Scientist: The target is a bacterial DUF59 domain-containing protein, with this sequence: MRRSLRRAAACRPSRRIPLEGTANVPFEGDVAYREPIRAAVKQVYDPEIPVDIWELGLIYKVKVADDHSVRVEMTLTSPACPSAEALPVEVKERIEAIEGIERANVDIVWDPPWTPEYMSDAAKVALGMY

The starting minibinder is: QSDDEIIDEWFDRKFNNWKENQKRHYERSDNPNAAEEFERRVRRTERRSERLRDRMKRQRRERGIRVREILQ

This is the structural model for those sequences.
Amino acid sequence: MRRSLRRAAACRPSRRIPLEGTANVPFEGDVAYREPIRAAVKQVYDPEIPVDIWELGLIYKVKVADDHSVRVEMTLTSPACPSAEALPVEVKERIEAIEGIERANVDIVWDPPWTPEYMSDAAKVALGMY
Amino acid sequence: QSDDEIIDEWFDRKFNNWKENQKRHYERSDNPNAAEEFERRVRRTERRSERLRDRMKRQRRERGIRVREILQ
């Protein structure tokens, strides 16, 4: 108890600065699924920009429930994008292909609105938004 | 590996993965113009990718961008 409390009190910002834009997507549940889900989502690309939606910062939250169902909260770069309906469907399909996943549900959320600041540093530099 | 090679590899990988992803979308499509639309989109995106990588190579020297840390 004594040593654990002192390590827990080590000075850390309440909001850890992500190492690369999307490195700290909030994740709840069995951490063994974190990397498989990230890899699956990185196969989904914006229809106009050759950057995957994980690096674009479109994924806001991932939760793996105890029954191994997955909920994803994601957004879009614009509410008027006509391709918007295809992205959640592809995210769902790719996550459901992971061994052990029961099902996936993908919710489009608009708060907070997406901004280019949510992109990974690689994406920001590549897209000239740095 | 040089910074220019790292930049080229990053953009080539992203473009090729994007193209493969889009091709699968268009192969599933019932749109009779799907193949033509795919080809137009590929050409447009390829030109954009080329412009962006050239811009990044020029700006790397001017702004001190640490390509190895950011792209790898």

Where does it sit?

Colleague: Across the target's loop from Val44 to Asp52, between a hydrophobic patch around Val125 and a charged helix bearing Glu90, Glu93 and Arg94. All structures and outcomes here are computed predictions, unverified by measurement.

Scientist: What do the binder replacements R24Q and R55Q do?

Colleague: They are predicted to weaken binding. Binder Arg24 lies near the target's like-charged Arg94, and binder Arg55 grazes target Gly128. The mutant cannot be placed reliably, and those contacts don't explain why.

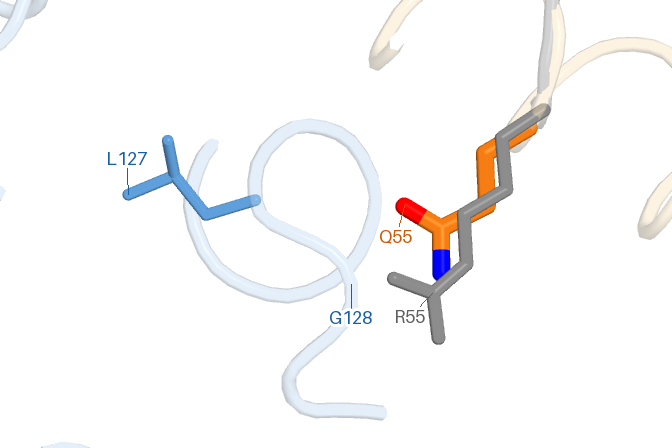
R55Q overlaid on the earlier pose near target Leu127 and Gly128, with the old side chain gray, the new orange and target residues blue. Each close-up shows one of several predicted models, with close polar atoms joined by dashes; the text counts only contacts that most of the models share.

Scientist: And F11M with R24P?

Colleague: This mutant outperforms the start in silico and becomes the incumbent, the design that further replacements build on. Binder Met11 touches target Ala126 less than phenylalanine does, and Pro24 has no lasting contact. Elsewhere, binder Arg55, Met56 and Ile70 gain packing against target Gly128, Ala126 and Tyr130, respectively. Neither replacement can take sole credit.

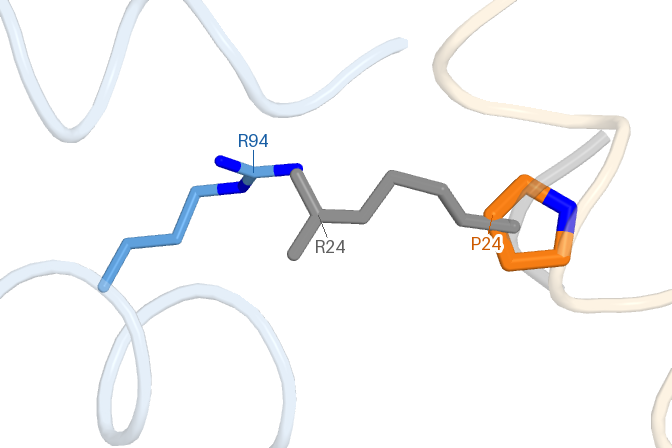
R24P beside target Arg94.

Scientist: What about R55G alone?

Colleague: It is predicted to boost binding greatly, and is kept. Glycine gives up the arginine's contact with target Gly128 and adds none. That long, positive side chain on helix 2 seems a liability, though the contacts don't show why.

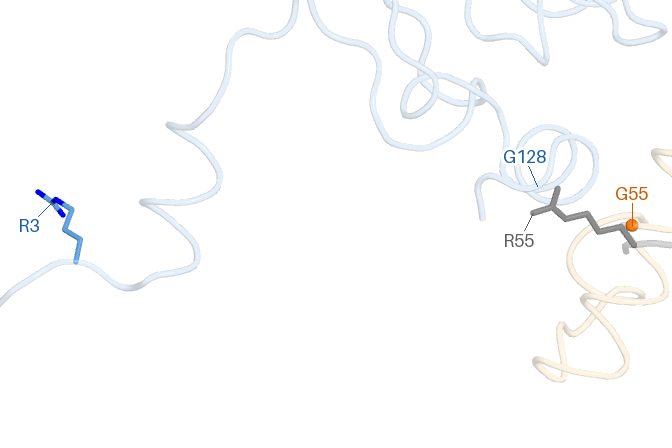
R55G with target Arg3 and Gly128.

Scientist: How does I65F fare?

Colleague: It is predicted to be strongly deleterious. Both side chains at this binder loop position rest against target Val125 and Tyr130, so perhaps the rigid ring fits less well than a smaller, branched group.

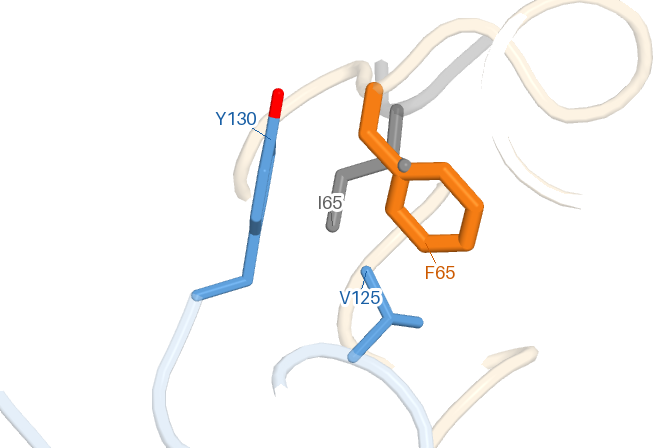
I65F against target Val125 and Tyr130.

Scientist: H25Q together with L52I?

Colleague: The pair is predicted to be neutral, so the incumbent stays. Binder Gln25 loses histidine's hydrogen bond to target Glu90, while binder Ile52 keeps target Pro50 and trades Leu127 for Ala126.

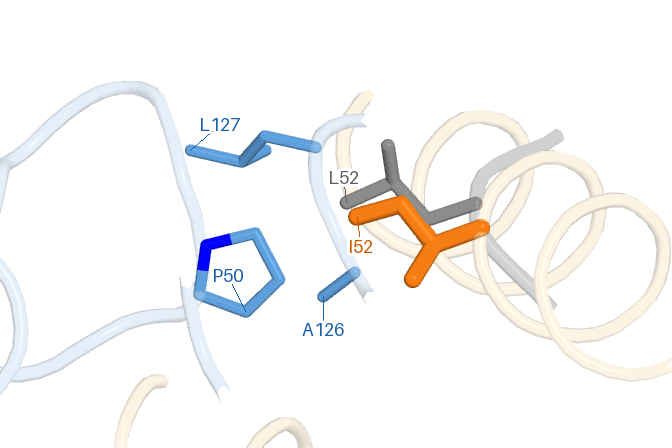
L52I among target Pro50, Ala126 and Leu127.

Scientist: What happens with N21Y and R48A?

Colleague: They are predicted to diminish binding sharply, leaving no dependable pose. Binder Asn21 lies against target Tyr45 and hydrogen-bonds to Glu90 and the Gln43 backbone, a spot that tyrosine may crowd. Alanine also removes binder Arg48's reach to target Ile49 and the Glu48 backbone. Either could be responsible.

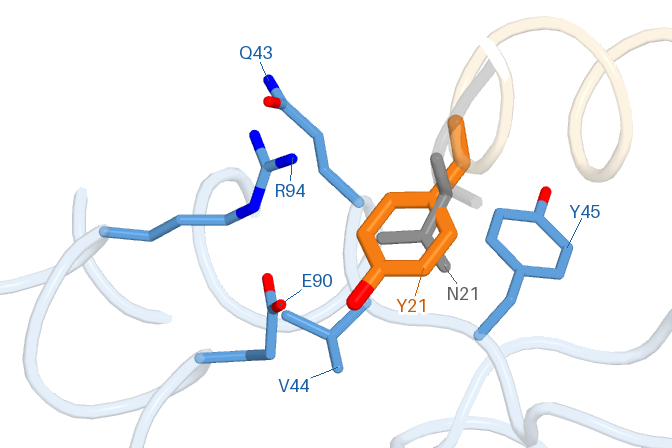
N21Y with target Gln43, Tyr45, Glu90 and Arg94.

Scientist: And K14L?

Colleague: It badly underperforms the incumbent in silico, and its placement is uncertain. Binder Lys14, on helix 1, forms salt bridges with target Asp52 and Glu55, despite the target's nearby Lys42. Leucine probably leaves those acids without a polar partner.

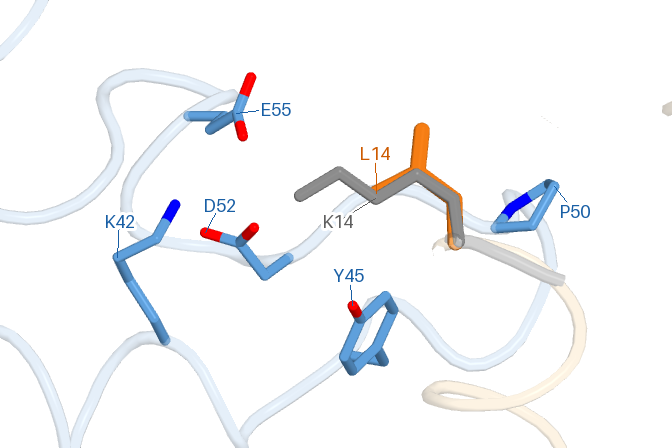
K14L overlaid on the earlier pose near target Lys42, Asp52 and Glu55.

Scientist: What about Q22K, H25N, R44L and I70V together?

Colleague: They are predicted to weaken binding greatly. Binder Lys22 gains a salt bridge to target Glu90 and contacts with Tyr45. However, Asn25 loses the hydrogen bond to target Glu90, Leu44 the salt bridge to target Glu48, and the shorter Val70 the contact with target Tyr130. The losses may together outweigh the gains.

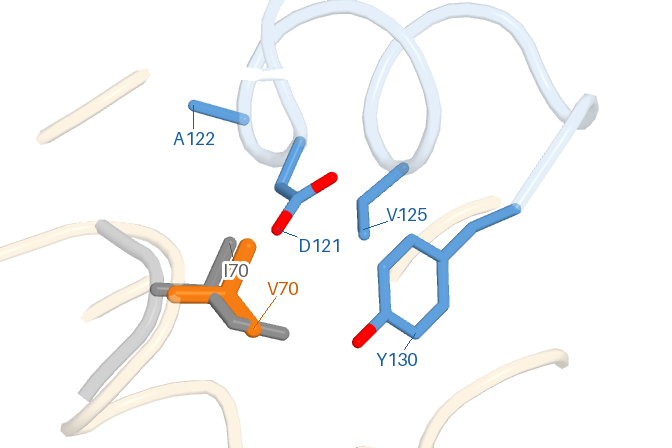
I70V with target Asp121, Ala122, Val125 and Tyr130.

Scientist: N17G with L52M?

Colleague: This pair is predicted to be beneficial and gives the new incumbent. Binder Gly17 largely lets go of target Tyr45, while binder Met52 adds target Ala126 to leucine's partners, Pro50 and Leu127. Flexible methionine may span the loop and hydrophobic patch better, though its effect isn't isolated. Binder Trp18 also gains a hydrogen bond to the target's Pro47 backbone.

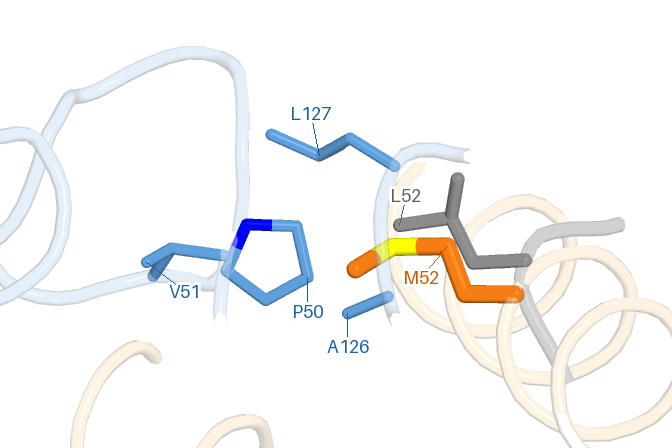
L52M among target Pro50, Val51, Ala126 and Leu127.

Scientist: What do Q22E and R44M do?

Colleague: They are predicted to be highly deleterious, with no clear docking position. Binder Gln22 rests on target Pro47, and a glutamate there may be repelled by neighbouring Asp46. Binder Arg44 has no consistent contact in the incumbent, but its replacement could still contribute.

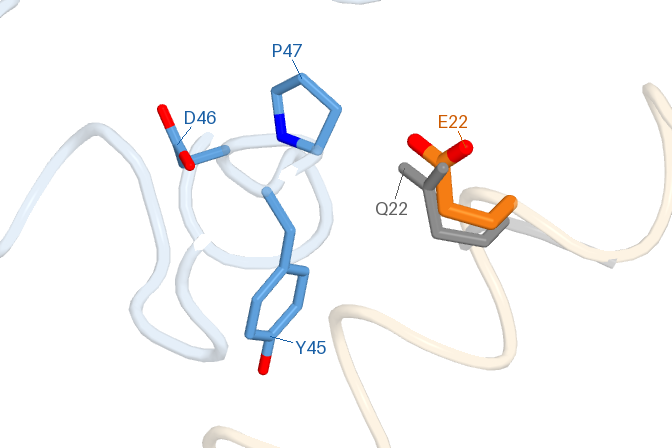
Q22E overlaid on the earlier pose near target Tyr45, Asp46 and Pro47.

Scientist: And K14D with M56L?

Colleague: In silico, this mutant underperforms by a wide margin and cannot be placed reliably. Aspartate would face target Asp52 and Glu55, plausibly turning attraction into repulsion. Leucine might also disturb binder Met56's fit against target Val125 and Ala126.

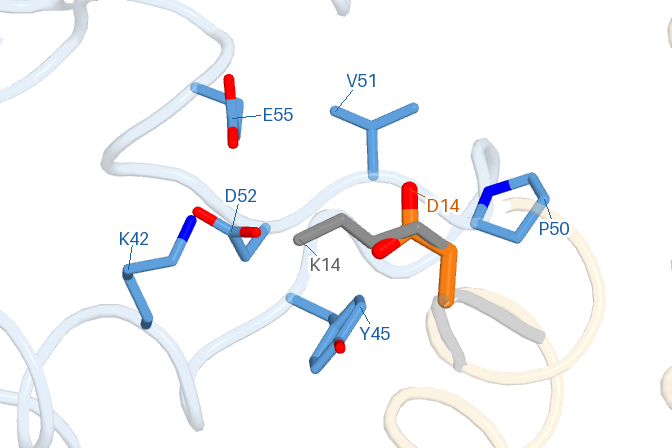
K14D overlaid on the earlier pose near target Lys42, Asp52 and Glu55.

Scientist: How about R41Q and M52A?

Colleague: Together they are predicted to diminish binding severely, and the pose becomes uncertain. Binder Arg41 pairs with target Glu48 and hydrogen-bonds to the Pro47 backbone. Glutamine lacks its charge, and alanine lacks methionine's hydrophobic reach, so helix 2 probably loses two anchors.

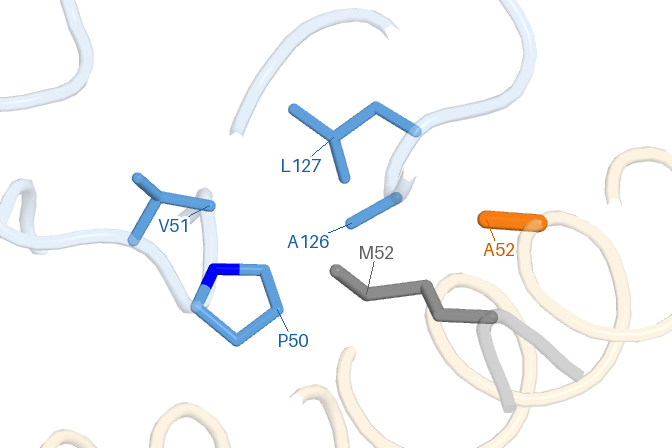
M52A among target Pro50, Val51, Ala126 and Leu127.

Scientist: H25N with I65V?

Colleague: Predicted binding is about unchanged, and the incumbent stays. Binder Asn25 drops the hydrogen bond to target Glu90, suggesting that it is dispensable. Binder Val65, branched like isoleucine, still meets target Val125 and Tyr130.

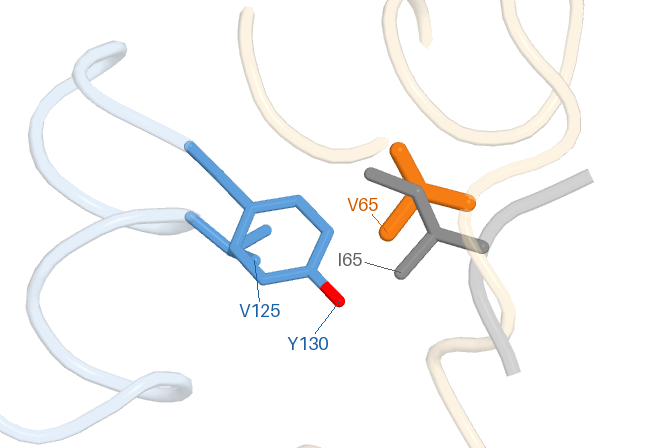
I65V against target Val125 and Tyr130.

Scientist: What of F15W, S49Y, M52E and I70V?

Colleague: The set is predicted to be strongly deleterious, without a trustworthy pose. Binder Phe15 and Ser49 only brush target Pro50, but larger rings may crowd it. Binder Glu52 would put charge into a hydrophobic contact, and Val70 may fall short of target Tyr130. Their effects can't be separated.

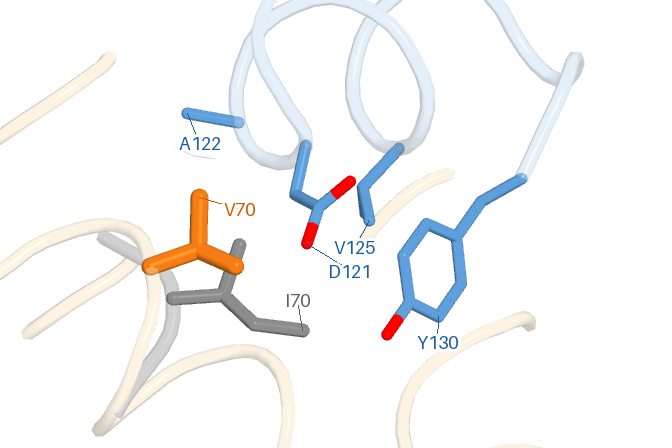
I70V overlaid on the earlier pose near target Asp121, Ala122, Val125 and Tyr130.

Scientist: And K14Y with R48M?

Colleague: They are predicted to be neutral and aren't kept. Binder Tyr14 swaps salt bridges for hydrogen bonds to target Lys42 and Asp52, and lies against Tyr45, Pro50 and Val51. A polar partner therefore seems sufficient there, even uncharged. Binder Met48 keeps target Ile49 but loses Pro50 and the bond to the Glu48 backbone.

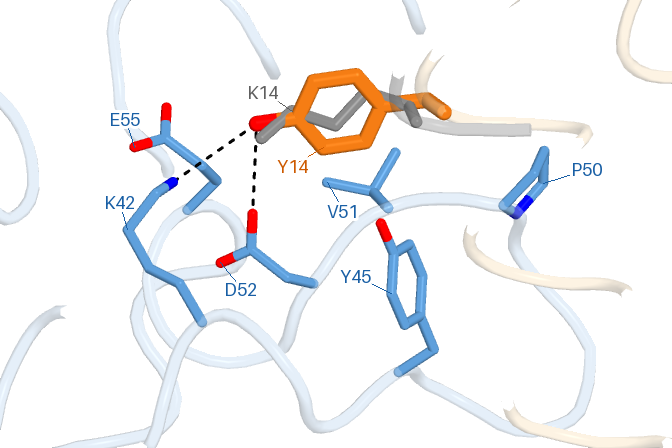
K14Y with target Lys42, Tyr45, Pro50, Val51 and Asp52.

Scientist: What about K14Q, P24R, H25N and R48V?

Colleague: This mutant is predicted to strengthen binding and becomes the incumbent. Binder Gln14 hydrogen-bonds to both the side chain and backbone of target Asp52. The restored Arg24 forms a salt bridge with target Glu93 while lying against like-charged Arg94, and binder Arg28 also pairs with that glutamate. Here binder Asn25 keeps the bond to target Glu90, whereas binder Val48 merely skims target Pro50. The gain belongs to the combination.

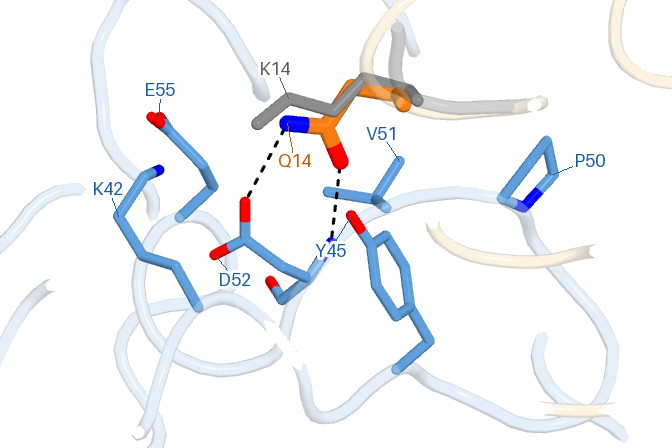
K14Q with target Lys42, Asp52 and Glu55.

Scientist: Which design is best overall?

Colleague: That one, which far outperforms the start in silico and has a confidently modelled interface. It carries F11M, K14Q, N17G, H25N, R48V, L52M and R55G: QSDDEIIDEWMDRQFNGWKENQKRNYERSDNPNAAEEFERRVRRTERVSERMRDGMKRQRRERGIRVREILQ

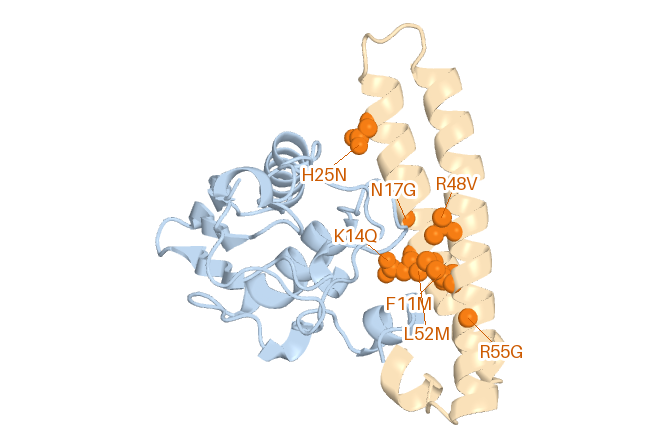
The final complex, with the target pale blue, the binder pale orange and side chains that differ from the start as orange spheres.

Scientist: So what does this target want from a binder?

Colleague: The predictions favor hydrophobic cover from target Pro50 to the patch around Val125, supplied by binder Met52, Met56, Ile70 and a branched aliphatic residue at 65. Binder Trp10 and Trp18 also line the interface, though neither is varied.

Around that core, they favor a hydrogen-bonding side chain at binder position 14 for target Asp52, compact Asn21 for target Glu90, and arginines at binder positions 24, 28 and 41 for target Glu93 and Glu48. Glycine beats arginine at binder position 55, while 25 and 48 appear more tolerant.

They disfavor leucine at binder position 14 and phenylalanine at 65. Less certainly, because these replacements come in combinations, they argue against acids at 14, 22 or 52, a bulky ring at 21, and trimming 52 to alanine.